User: The target is a DUF3077 domain-containing protein from Pseudomonas.

Target sequence: MPDKHRGTDLFSTNVYSILQSAAATAYENADNQTGSNRKVAMGVVHLIELAQLKMDPVLNGQIVNIGS

Starting binder: SPSLSLPEAERIMEALMAALFEAFRILAAQGSRRGRRLVRMIRRYDPDERESVIAGLEAFLRYLRREARRSGGDPEIERVIRFVEELLEELRRQ

Here is the predicted structure of the unmutated complex.
Amino acid sequence: MPDKHRGTDLFSTNVYSILQSAAATAYENADNQTGSNRKVAMGVVHLIELAQLKMDPVLNGQIVNIGS
Amino acid sequence: SPSLSLPEAERIMEALMAALFEAFRILAAQGSRRGRRLVRMIRRYDPDERESVIAGLEAFLRYLRREARRSGGDPEIERVIRFVEELLEELRRQ
């Protein structure tokens, strides 16, 4: 059973890797869509790209594992 | 090339939404200043791309609300919901 209560801050260690994989998948998904579905899929592509852009400063500015 | 089946397309979108949640959990924790920066960036898109982003945010919000119901109101999910709602409100204002 999928459980969202993993209780960890996984984004602190692997978020860039997750977003990089997501970006490639999101582009492929949008490329296979038409009409309003494509509009939404492109929106998701843009959101992933925006998050990637902001994660560089987050990684440096979030005191997640900087001391490790 | 074969078109995606409905279950396959739904699975892909759900995985993308989960990835967005992981990222937006971080962004939402950084507060309203981060949200205002995102709005500023999105407002510089051309109108078609801006409308796509709004549609994507609306789809993401639907996903988040579903996840909140399944979790019985997980506070982390609720915080991201509020963050996305505020982005949408700002984007619709001008």

All structures and binding outcomes here come from a computational model, not from experiments.

The first mutant is G56Y, in the binder's third helix. What does it do?

Model: G56 lies in faint contact with the target's V40, G43, V44 and L47. With tyrosine there, predicted affinity is far lower. The model finds no reliable binding pose, probably because the helices approach too closely to admit a ring.

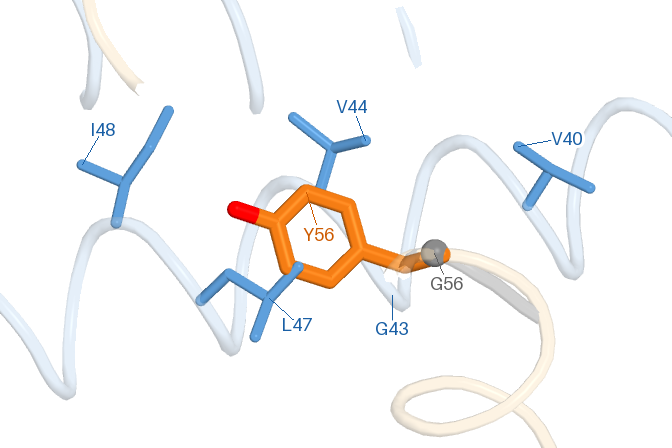
G56Y overlaid on the earlier pose near target V40, G43, V44 and L47, with the old residue gray, the new one orange and the target's residues blue. Dashes in these pictures mark polar contacts in a single prediction; the text counts only contacts that most of the models share.

User: What about E51K, in the same helix?

Model: E51 forms a salt bridge with the target's K39. The mutant is much less likely to bind, by the model. K51 makes no lasting contact with the target, and the likely cost is replacing an attractive charge pair with two positive charges.

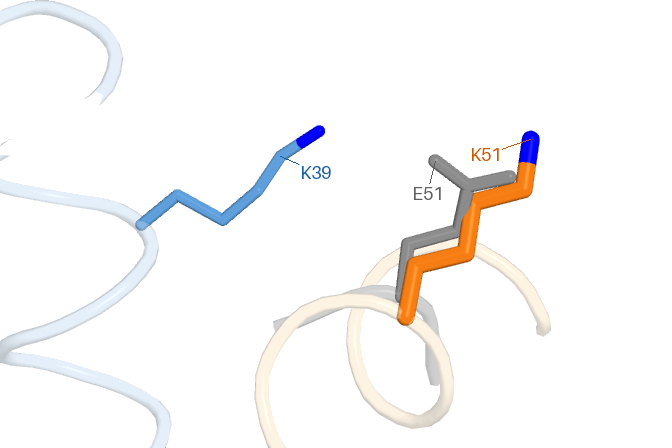
E51K beside target K39.

User: How does A23I fare in the first helix?

Model: A23 rests against the target's L19. Predicted binding is sharply reduced, and no dependable pose emerges. A branched side chain may be too bulky for the space that alanine's methyl group fills.

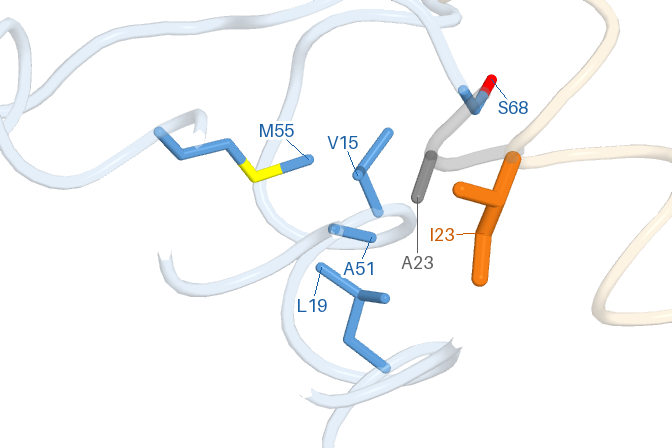
A23I with target V15, L19, A51 and M55.

User: And A23E at that position?

Model: This edit replaces the same alanine against L19, and it underperforms in silico. The binder shifts, with E23 lying against target A51 and hydrogen bonding to Q52. Some contacts form elsewhere, but binder M13, I26 and L27 lose theirs with V44, V15 and M55, respectively. Both results suggest that position 23 needs to be small.

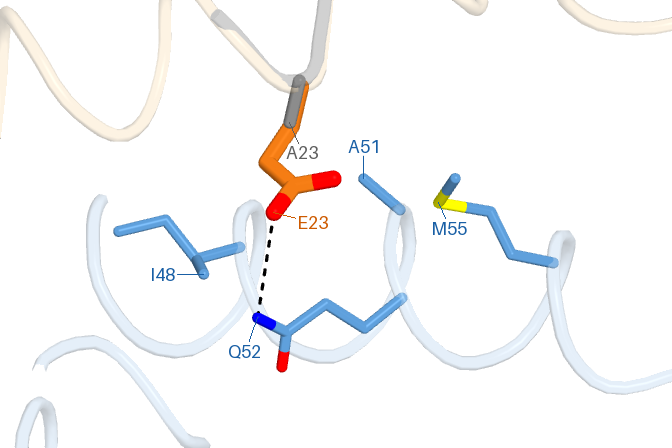
A23E near target I48, A51, Q52 and M55, with the old binder overlaid on the new pose.

User: What happens with M13R?

Model: M13, in the first helix, contacts the target's V44. The edit is expected to reduce affinity. R13 reaches target V40 and hydrogen bonds to the backbone of N37, which apparently does not compensate for losing the hydrophobic contact with V44.

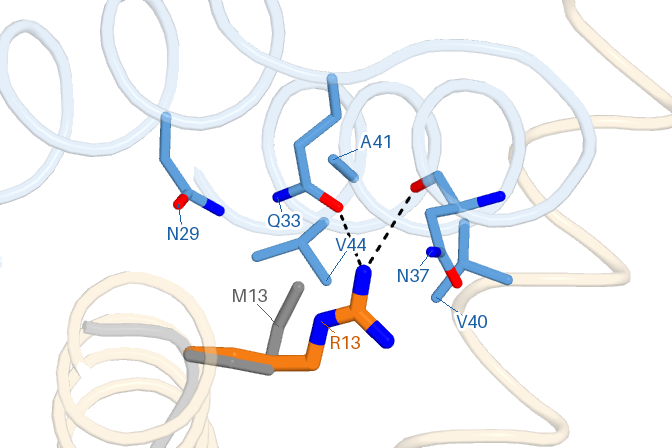
M13R with target N37, V40 and V44.

User: What does F24L do?

Model: F24, also in the first helix, only grazes the target's L47. Predicted affinity falls steeply with leucine, and the model cannot place the binder with confidence. So light a contact does not explain this, though the ring may support the binder's own core.

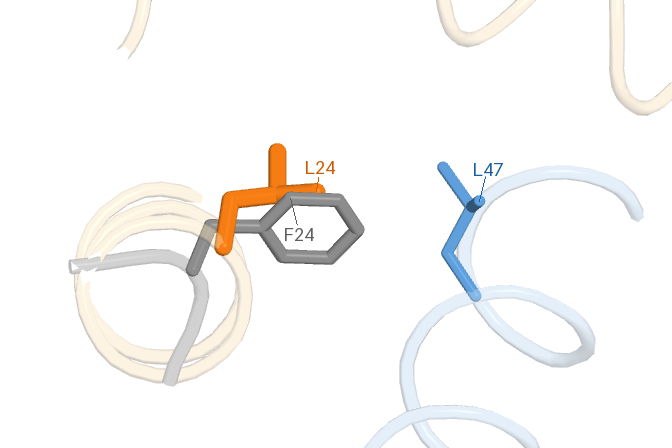
F24L overlaid on the earlier pose near target L47.

User: How about L27E, one turn along?

Model: L27 sits against the target's K54 and M55. This mutant is less likely to bind, by the model. E27 still touches K54, but without a salt bridge. It loses M55, while binder I26 loses V15. The site seems to prefer a hydrophobic side chain despite the nearby lysine.

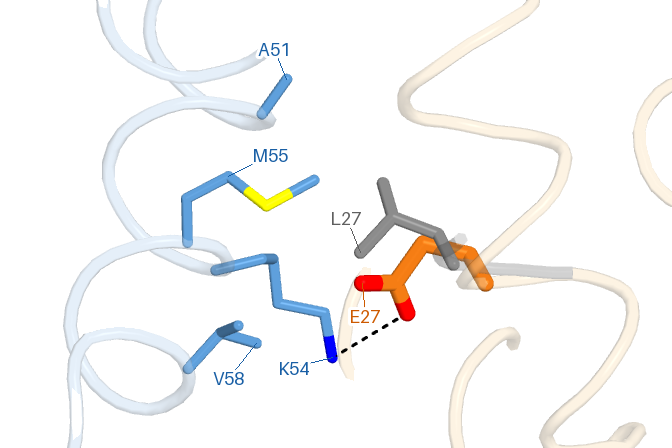
L27E with target A51, K54, M55 and V58.

User: And its neighbour, with I26E?

Model: I26 lies against the target's F11, V15 and M55. The mutant outperforms the starting binder in silico and becomes the working design. E26 only brushes F11 and M55, and binder L27 loses M55, so the contacts do not explain the gain. Glutamate may help by favoring a helix more than isoleucine does.

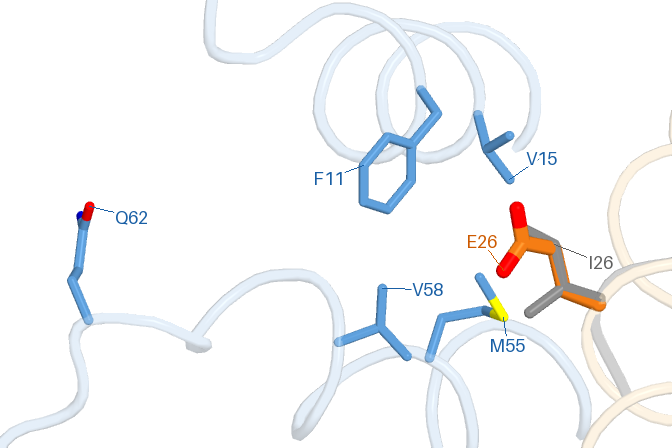
I26E with target F11, V15 and M55.

User: What does L38H do on that background?

Model: L38, in the second helix, now lightly touches the target's L50 and K54. Predicted binding is greatly reduced, with no trustworthy pose. A rigid, polar ring may fit poorly beside L50 or disturb the binder's own packing.

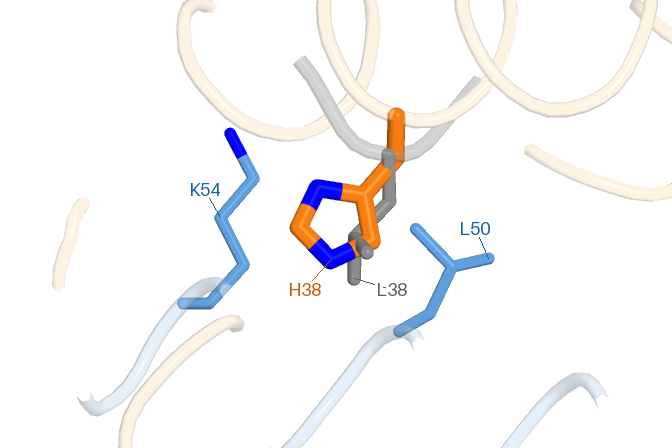
L38H with target L50 and K54.

User: What about G56Y with E26 present?

Model: G56 still skims the target's V40, G43, V44 and L47. The mutant underperforms the working design by a wide margin in silico. Again there is no reliable pose, consistent with a lack of room on either background.

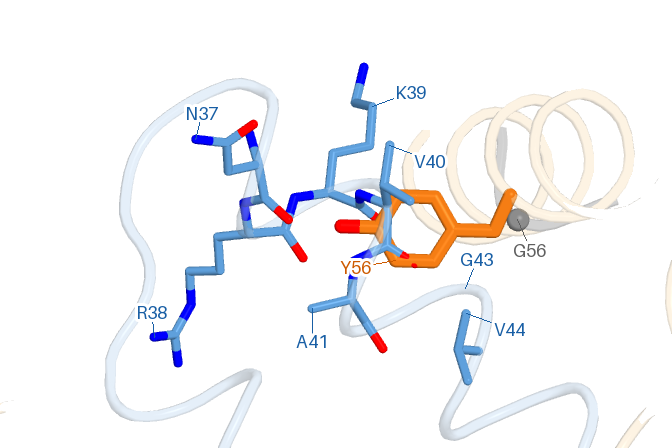
G56Y overlaid on the earlier pose near target K39, V40, G43 and V44.

User: And A55H, next to it?

Model: A55 contacts the target's V40. Predicted affinity is lower with histidine. H55 touches both K39 and V40, and binder L4, L16 and A23 gain contacts with N32, N29 and F11, respectively. These additions do not explain the loss, but the larger ring may nudge the helix into a poorer fit.

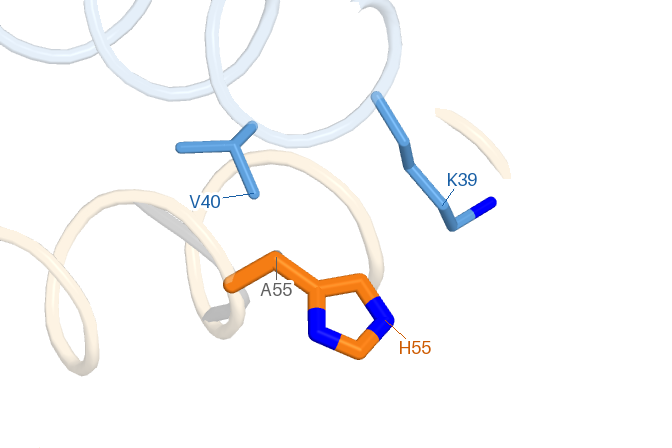
A55H near target K39 and V40, with the old binder overlaid on the new pose.

User: How does E26V compare?

Model: E26 has only glancing contact with the target's F11 and M55. Valine is expected to reduce affinity, so glutamate stays. V26 rests more fully against both residues, yet trails glutamate just as isoleucine does. Position 26 may disfavor beta-branched hydrophobic side chains, or simply suit a polar one.

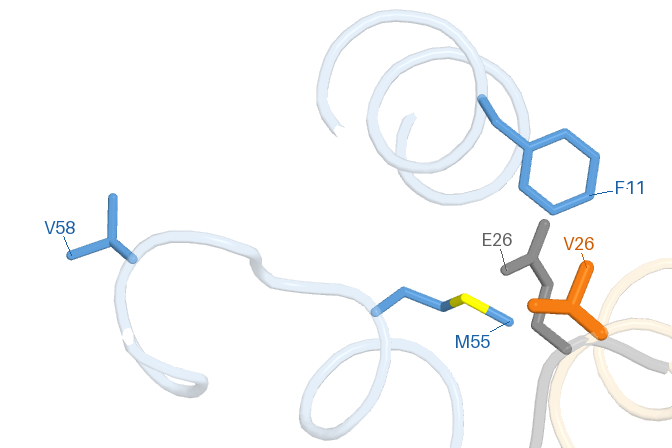
E26V with target F11, M55 and V58.

User: What about R37E, in the second helix?

Model: R37 holds its positive charge close to the target's K54. Predicted binding is improved, and I26E/R37E becomes the working design. E37 forms a salt bridge with K54, and binder L4 gains a contact with N32. Turning repulsion into attraction is the likely reason.

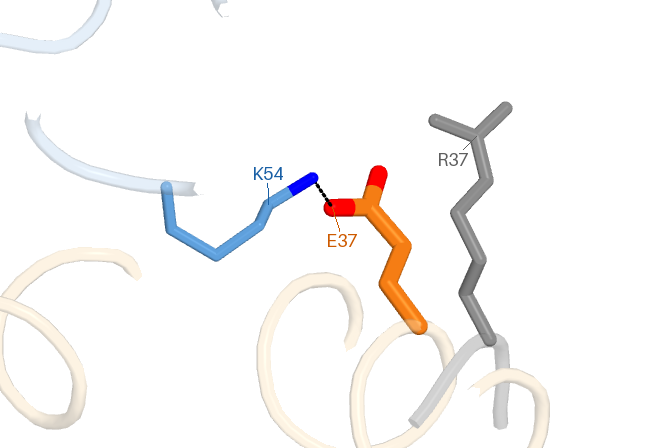
R37E beside target K54.

User: What does Y45M change?

Model: Y45, in the loop after the second helix, lies against the target's H46 and L50. Predicted binding is essentially unchanged, and the edit is not kept. M45 retains L50 but loses H46, while binder V53 picks up L47. These changes may offset each other, and an aromatic ring seems dispensable here.

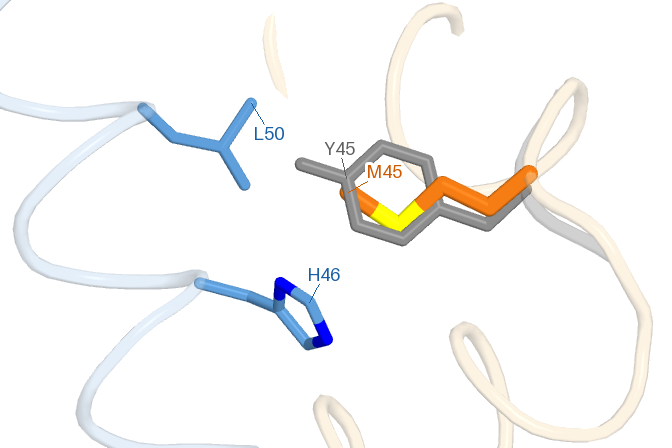
Y45M with target H46 and L50.

User: And L27I?

Model: In the working design, L27 contacts the target's F11 and A51. The mutant is more likely to bind, by the model, so the edit is carried forward. I27 keeps both contacts and adds K54 and M55, although binder L4, R34 and A55 lose contacts with N32, K54 and K39, respectively. Isoleucine's shape probably fills this site better while keeping the hydrophobic character that glutamate lacks.

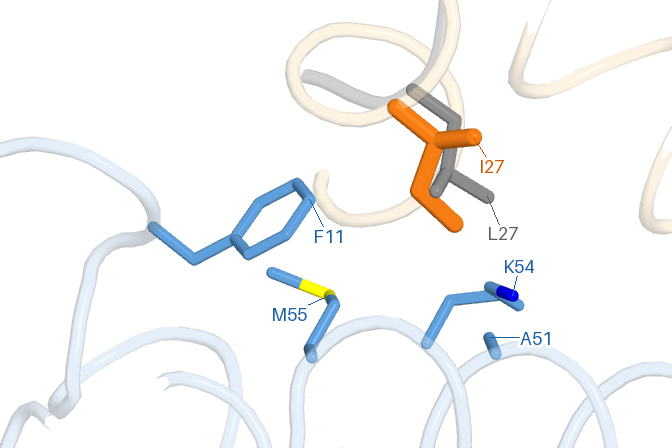
L27I with target F11, A51, K54 and M55.

User: What happens with A9S?

Model: A9, early in the first helix, has no consistent contact with the target. Predicted affinity stays about the same, and the working design keeps alanine. S9 just reaches target N29 and Q33, probably too lightly to matter.

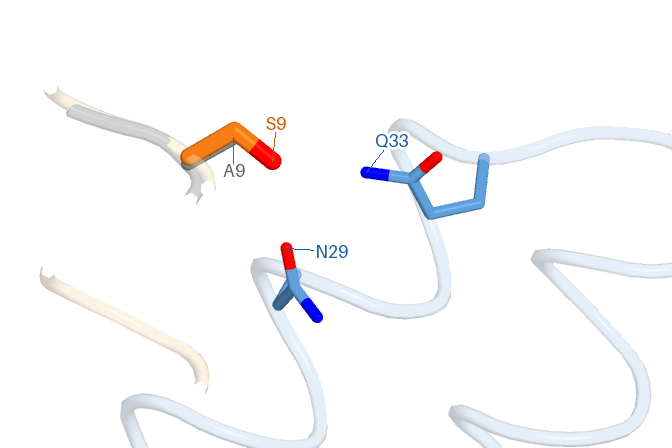
A9S with target N29 and Q33.

User: Which design is best overall, and what does this target want from a binder?

Model: The best is I26E/L27I/R37E, with a confidently modelled interface and far higher predicted affinity than the starting binder.

Final sequence: SPSLSLPEAERIMEALMAALFEAFREIAAQGSRRGRELVRMIRRYDPDERESVIAGLEAFLRYLRREARRSGGDPEIERVIRFVEELLEELRRQ

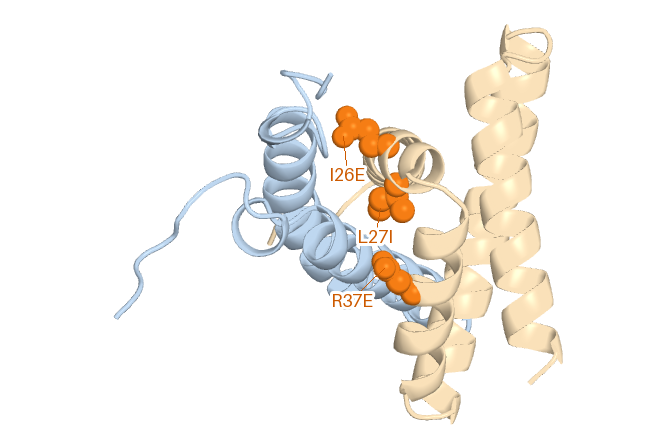
The final complex, with the target pale blue, the binder pale orange and the side chains that differ from the start as orange spheres.

The predictions favor a hydrophobic center. Binder M13, L16 and L20 cover target A22, A26, V44, L47 and I48, while M41 and I42 meet L50 and L57 meets L47. Of these, only M13 is varied. Isoleucine is the preferred residue tried at 27, against F11, A51, K54 and M55.

Around that center, the model favors glutamates at binder positions 51 and 37, paired with target K39 and K54. It also prefers glutamate at 26, which in the final design touches F11 and M55 and hydrogen bonds to the backbone of S12. Positions 9 and 45 tolerate the edits tried.

The predictions argue for keeping binder A23, A55 and G56 small and for retaining F24 and L38. They disfavor charged residues at 13 and 27, beta-branched ones at 26, and positive charges at 37 and 51, facing the target's lysines.